# Substitutions in a minibinder against an archaeal ferredoxin

The target was a ferredoxin from a Thermoproteota archaeon.

Target sequence: MVRAIIPDPERCVFCFECALACSHRMEGMFSPARSRVRVLEAREGHGIPVVCVQCPDRPCVEACPTGALSADGGVVRVDPELCVGCGSCHEACPAGAVWVLEGLAVKCEVCEDPPCVRICPTGALRVEDAPDEVRRAALDGLTRLLGGRKPA

Starting binder: SKRELIEELEEIIEKVENDDDVSLLEAVDEVIELLDEHKVSSKLKRVIEILDERFHKRPGKGGSEESEFNREFLIVKLIFIIEDLKQKLQ

Here is the predicted structure of the unmutated complex.
């Protein structure tokens, strides 16, 4: 069981409130580009809330050349002292749920009382302790909807 | 026309940004009226409903951090509505 944000894209109404709340928590400003949850359009009026689901395979950890990404208790965290901003983690993640922001890899690390979950009007994001199969299925669902796209 | 709607929404943003006395609830009501008049898509209608619910349940007032959050949030939401409208002009 690993604590993770689990998206349900069928509920997403493409309002961006999760990205606004997350960026406000993490960066002190409303900026979807700085949010650790990024929302791409699936089809008219429907979004794909792309967030790290703490997948069990962790290709981002394997790709990191400095050990800046590591899992402790299942949640992958970024050590800013070790990160060199190379972007290997973004390329390795099937959903692009980690990326480089101003020279530092950033991703959802499942903050306490996640504002993205609290603000979502439709329940398209939930925080839970989830088994490996649930987190793997969530990633597979995101990647199918993305069709090869990743948040920039 | 969508260009006229965009211009009117931009005027509301300017009002909210430049005048601390502007009621956020009144600004939201003005946005809802404008979007209703222009018969916007069902997607924008859903966005309007969520915006209306958020501000009518938790109206921002005074100098609290929650009030400042609501003002900034409204401005950014309006910008995203405008960007969606601009995309559909192409």
């Amino acid at each position: 069981m690993v604590r993770a944000i689990i998206p349900d894209p069928e509920r997403c109404v493409f309002c961006f409130e999760c990205a606004l709340a997350c960026s406000h928590r993490m960066e002190g400003m409303f900026s979807p580009a700085r949010s650790r949850v990024r929302v791409l359009e699936a089809r008219e009026g429907h979004g794909i809330p792309v967030v790290c689901v703490q997948c069990p395979d962790r290709p981002c950890v394997e790709a990191c050349p400095t050990g800046a990404l590591s899992a402790d208790g299942g949640v992958v965290r970024v050590d800013p002292e070790l990160c060199v901003g190379c972007g290997s983690c973004h390329e390795a993640c099937p959903a692009g749920a980690v990326w480089v922001l101003e020279g530092l890899a950033v991703k959802c690390e499942v903050c306490e009382d996640p504002p993205c979950v609290r603000i979502c009007p439709t329940g398209a994001l939930r925080v839970e302790d989830a088994p490996d199969e649930v987190r793997r299925a969530a990633l597979d669902g995101l990647t199918r909807l993305l069709g090869g796209r990743k948040p920039a | 026309s969508k260009r006229e709607l965009i211009e009117e929404l931009e005027e509301i943003i300017e009002k909210v940004e430049n005048d601390d006395d502007v009621s956020l609830l009144e600004a939201v009501d003005e946005v809802i009226e404008l979007l209703d008049e222009h018969k916007v898509s069902s997607k924008l209608k859903r966005v309007i409903e969520i915006l209306d619910e958020r501000f009518h349940k938790r109206p921002g007032k005074g100098g609290s951090e929650e009030s400042e959050f609501n003002r900034e949030f409204l401005i950014v939401k309006l910008i995203f509505i405008i960007e969606d409208l601009k995309q559909k002009l192409q």

All structures and binding outcomes here are computational predictions, and none was measured.

## Step 1: K43N, I50L, F69M

In the starting design, our first reference, binder Lys43 formed a salt bridge with target Glu41, Ile50 rested on target Pro121, and Phe69 lay against target His24 and Phe30. Predicted binding of the variant was weaker. It had no reliable pose, and no single substitution could be blamed.

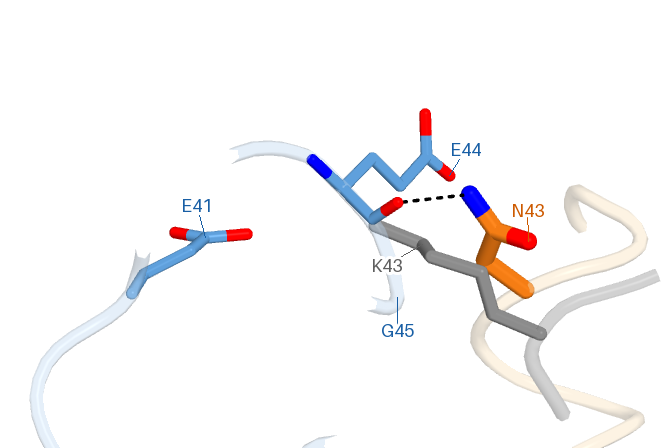
K43N beside target Glu41, Glu44 and Gly45, with the old side chain gray, the new one orange and target residues blue. Dashes in these pictures mark polar contacts in a single prediction; the text follows the consensus of the predictions, so the two can differ.

## Step 2: R46K, K77L

Binder Arg46 touched target Val13, while Lys77 hydrogen-bonded to the target's Cys15 backbone and paired with its Glu17. The computed comparison with the reference came out negative, with no dependable pose. Leucine can make neither polar interaction, which may have contributed.

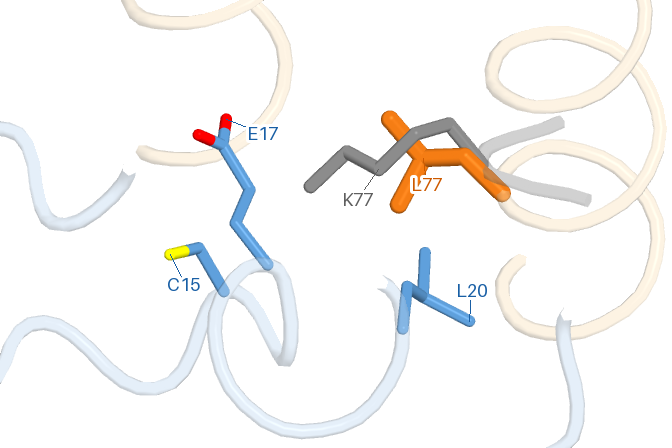
K77L with target Cys15, Glu17 and Leu20.

## Step 3: V16I, E72G, K88L

Binder Val16 had no steady target contact, Glu72 leaned on target Phe30, and Lys88 grazed target Glu44. The predicted effect was a reduction in binding. Placement became uncertain, leaving the cause unresolved.

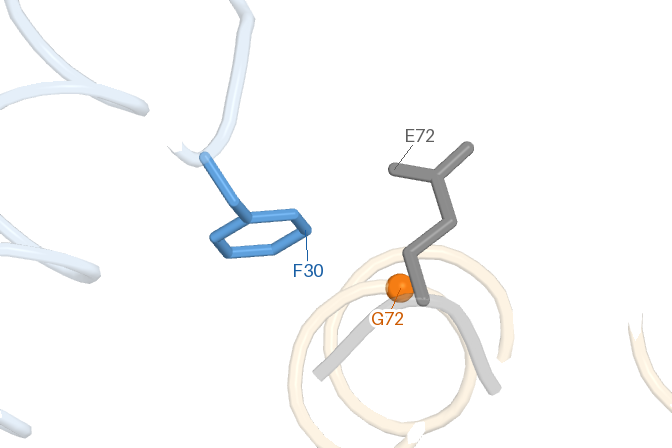
E72G with target Phe30.

## Step 4: R54L, E72Q, V76I

Binder Arg54 paired with target Glu17 and hydrogen-bonded to the target's Ile119 backbone. Binder Glu72 and Val76 both met target Phe30, with Val76 also reaching Leu20. Modelled affinity probably sank below the reference, and no convincing pose emerged. Losing arginine's polar contacts was one plausible cause.

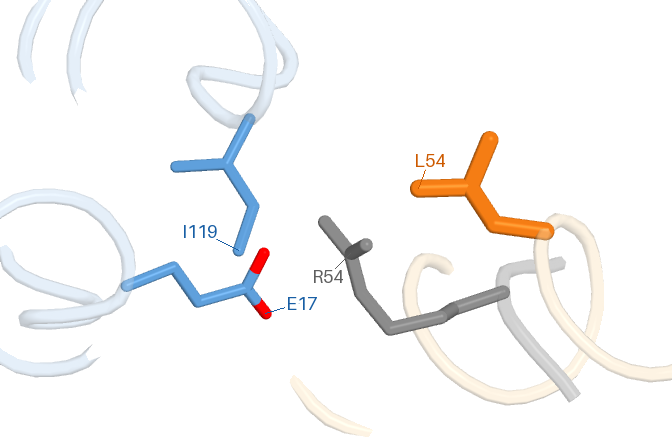
R54L laid onto the earlier pose, with target Glu17 and Ile119.

## Step 5: K43R, V76W

Binder Lys43 lay by target Glu41, Glu44 and Gly45, and Val76 against target Leu20 and Phe30. This variant was predicted to bind more weakly, without a settled pose. Arginine kept the charge, so I would tentatively suspect tryptophan's bulk.

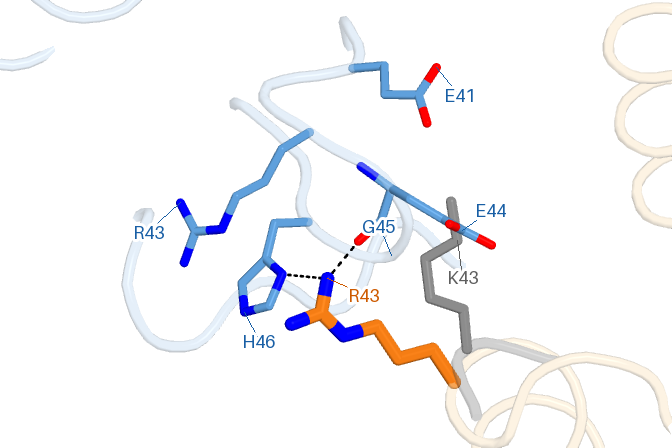
K43R with target Glu41, Arg43, Glu44, Gly45 and His46.

## Step 6: V76I, K77E

Binder Val76 covered target Leu20 and Phe30, next to the salt bridge between binder Lys77 and target Glu17. Against the reference, the computed outcome was unfavorable. No trustworthy pose remained, perhaps because the new glutamate repelled Glu17.

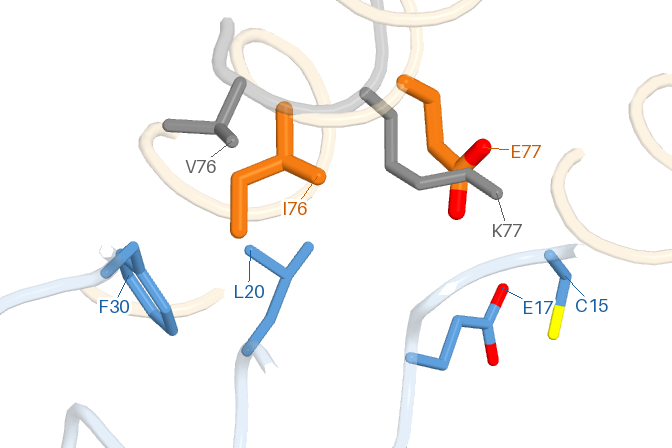
V76I and K77E laid onto the earlier pose, with target Cys15, Glu17, Leu20 and Phe30.

## Step 7: R46V, K77G

Binder Arg46 reached target Val13, and Lys77 engaged target Cys15 and Glu17. The modelled effect was reduced binding, and the pose was doubtful. Both replacements removed positive charge and reach, and glycine can also loosen a helix, so several explanations fitted.

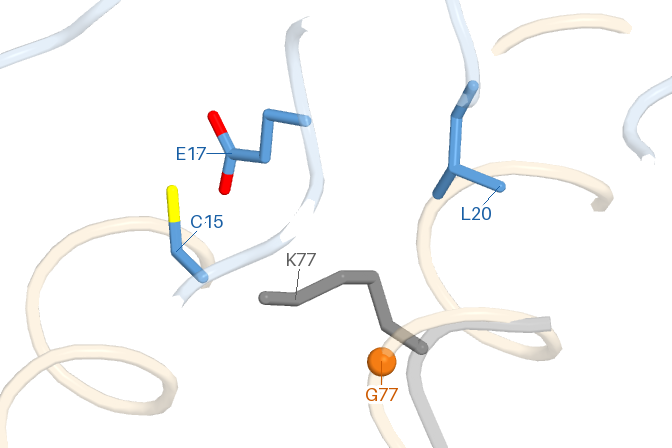
K77G laid onto the earlier pose, with target Cys15, Glu17 and Leu20.

## Step 8: V47Q

Binder Val47, in helix 3, made no lasting target contact. Predicted affinity probably stayed level with the reference, which was retained. Gln47 hydrogen-bonded to the target's Phe14 backbone and binder Phe69 gained target Ile119, but binder Arg46 left target Val13. These changes may have cancelled out.

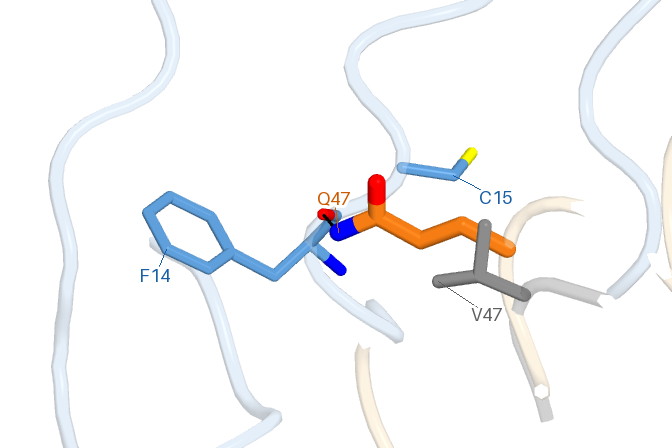
V47Q with target Phe14 and Cys15.

## Step 9: E72W

Binder Glu72, in helix 4, sat against target Phe30. Computed binding was weaker than the reference's, with no credible pose. Although an aromatic partner might seem to suit Phe30, there was probably too little room for tryptophan.

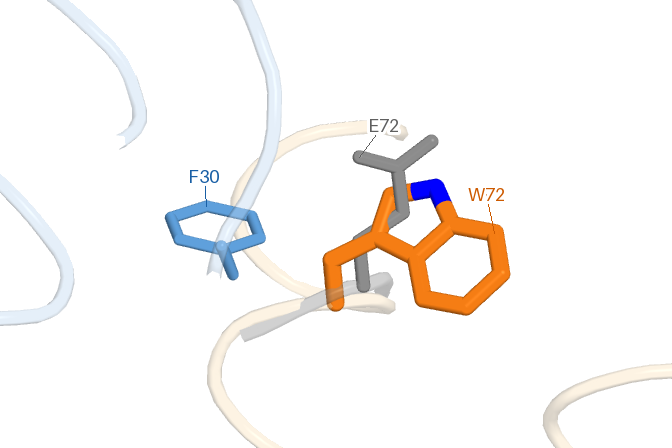
E72W laid onto the earlier pose, with target Phe30.

## Step 10: V47Q, E72G, F73M

Binder Val47 lacked a steady partner, Glu72 touched target Phe30, and Phe73 lay among target Glu17, Leu20, Phe30 and Ile119. The computed comparison was strongly positive, and this variant became the reference.

Gln47 bonded to the target's Phe14 backbone and contacted Cys15. Gly72 only brushed target Phe30, while Met73 kept the phenylalanine's partners except Ile119. Binder Phe69 gained target Ala21 and Ile119, although binder Arg46 lost target Val13 and Arg58 approached the like-charged target Arg118. Less bulk and a flexible methionine may have let helix 4 seat better, but the credit belonged to the combination.

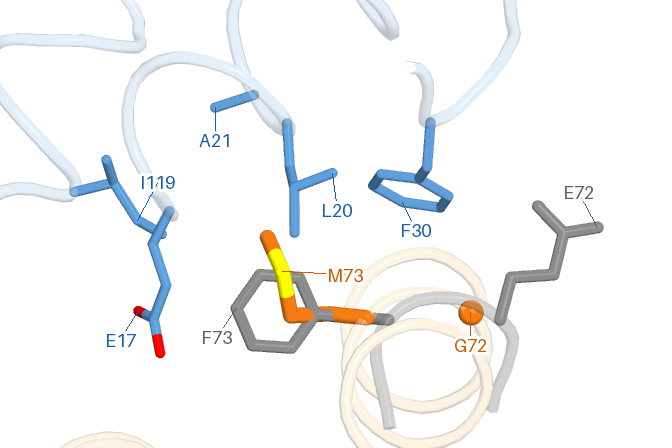
F73M and E72G with target Glu17, Leu20, Ala21, Phe30 and Ile119.

## Step 11: L51K, F80W

Binder Leu51 skimmed target Glu17, and Phe80 rested on target Phe16 and Pro32. The predicted effect was a large reduction in binding, with no reliable pose. Leu51 may have supported the binder's own helix packing, which lysine would disturb, though neither substitution was isolated.

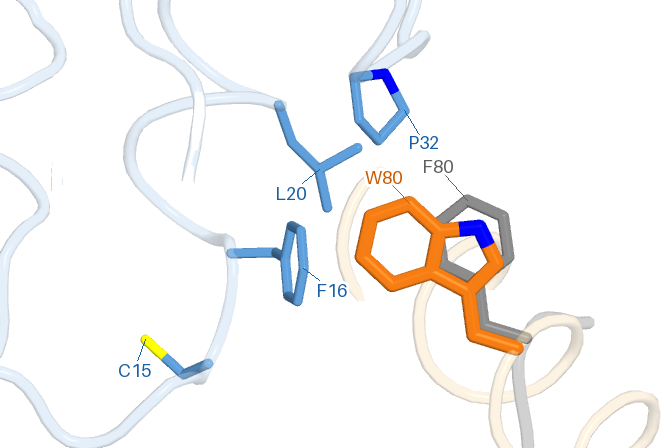
F80W with target Cys15, Phe16, Leu20 and Pro32.

## Step 12: I50V, F80W

Binder Ile50 contacted target Pro121, and Phe80 target Phe16 and Pro32. Modelled affinity probably rose above the reference, and both substitutions were carried forward.

Val50 added target Cys15 and Glu17, and Trp80 added target Leu20. Meanwhile binder Val76 lost Leu20, and Lys77 no longer lay against Glu17. Valine perhaps allowed a closer approach while tryptophan covered more hydrophobic surface. Its tolerance here pointed toward L51K as the trouble in step 11.

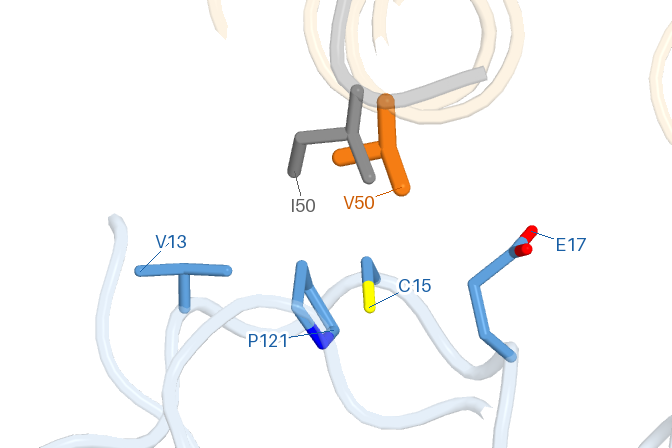
I50V with target Val13, Cys15, Glu17 and Pro121.

## Step 13: R58M

Binder Arg58, in a loop, had no persistent target partner. Predicted binding was on par with the reference, which stayed. Methionine found no partner either, suggesting this side chain mattered little here.

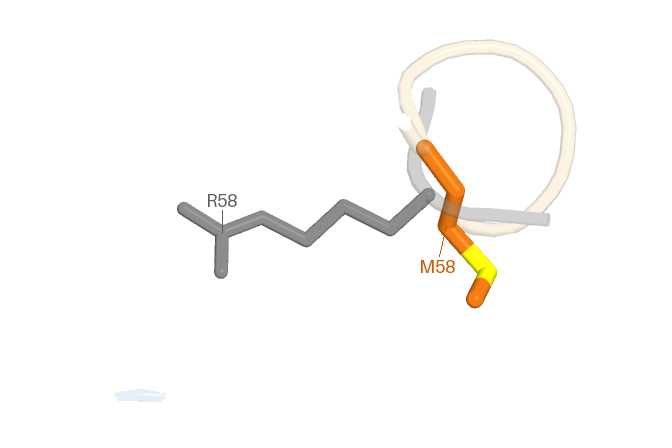
R58M, with no target residue close enough to be drawn.

## Step 14: F69L

Binder Phe69 lay against target Ala21, His24, Phe30 and Ile119. The computed outcome was positive for binding, making this the new reference.

Leu69 kept all but Ile119. Binder Val50 gained target Val13, Arg54 gained target Pro121, and Arg58 hydrogen-bonded to the target's Arg118 backbone. In exchange, target Glu17 lost binder Val50 and its salt bridge with Lys77, and binder Met73 left target Phe30. The smaller side chain probably let the binder settle toward the target's Arg118–Pro121 stretch.

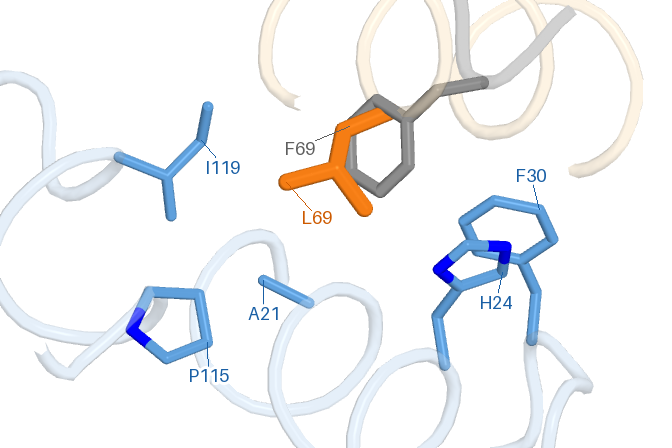
F69L with target Ala21, His24, Phe30, Pro115 and Ile119.

## Step 15: V76G

Binder Val76 touched target Phe30. The modelled effect was a large reduction in binding, and the pose became unreliable. In this background, glycine may have left a gap or weakened a helix already carrying Gly72.

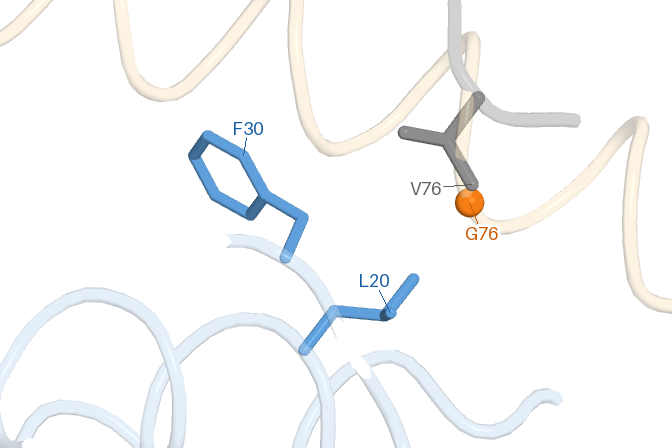
V76G with target Leu20 and Phe30.

## Step 16: V50I, E66P, D84A

Binder Val50 met target Val13, Cys15 and Pro121, Glu66 grazed target Arg118 and Ile119, and Asp84 had no steady contact. Predicted affinity probably fell below the reference.

Neither Pro66 nor Ala84 engaged the target. Binder Ile50 and Arg54 both lost target Pro121, although Arg58 bonded to the target's Cys120 backbone. Extra bulk at 50 or proline in helix 4 could have shifted the fit.

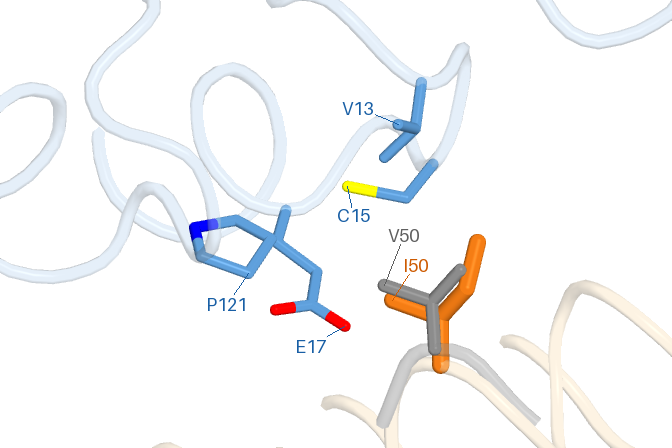
V50I with target Val13, Cys15, Glu17 and Pro121.

## Step 17: L69F, V76G, K77L

Binder Leu69 contacted target Ala21, His24 and Phe30, Val76 touched Phe30, and Lys77 bonded to the target's Cys15 backbone. Computed binding was comparable to the reference, which was kept.

Phe69 traded target Ala21 for Ile119, Gly76 only brushed target Leu20 and Phe30, and Leu77 settled on Leu20. Binder Met73 regained target Phe30, while Arg54 lost target Pro121 and its Glu17 salt bridge. New hydrophobic packing may have compensated for the glycine that was so costly alone.

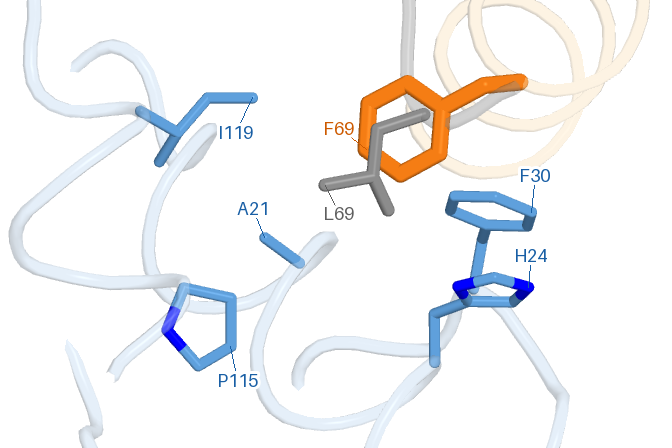
L69F with target Ala21, His24, Phe30, Pro115 and Ile119.

## What this target wants

The best design came from step 14 and carried V47Q, I50V, F69L, E72G, F73M and F80W. It had a confidently modelled interface and far better predicted binding than the start.

Final binder: SKRELIEELEEIIEKVENDDDVSLLEAVDEVIELLDEHKVSSKLKRQIEVLDERFHKRPGKGGSEESELNRGMLIVKLIWIIEDLKQKLQ

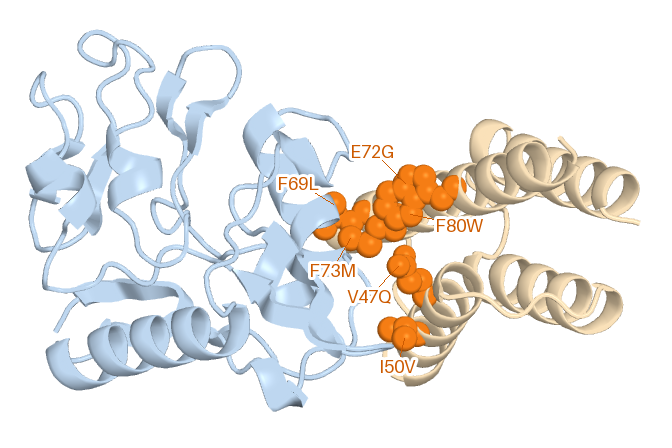
The whole final complex, with the target pale blue, the binder pale orange and side chains that differ from the start as orange spheres.

The predictions favored hydrophobic residues of well-matched size along binder helix 4: Leu69 against target Ala21, His24 and Phe30, flexible Met73 against target Leu20, Ala21 and Ile119, Val76 on target Phe30, and the larger Trp80 over target Leu20 and Pro32. On helix 3, compact Val50 fitted target Val13, Cys15 and Pro121, with Gln47 also on Cys15. Among the retained substitutions, only F69L showed a predicted gain alone.

Charged residues completed the modelled interface. Binder Lys43 paired with target Glu41, Arg54 with target Glu17, and the unvaried Glu65 with target Arg25 and Arg118. Binder Arg58 and Lys77 bonded to target backbone, though each could be replaced in some setting.

The predictions argued against tryptophan at binder position 72 and against glycine at 76 without compensating changes. Lysine at 51, proline at 66, tryptophan at 76 and glutamate at 77 were also suspect, but were only tested alongside other substitutions.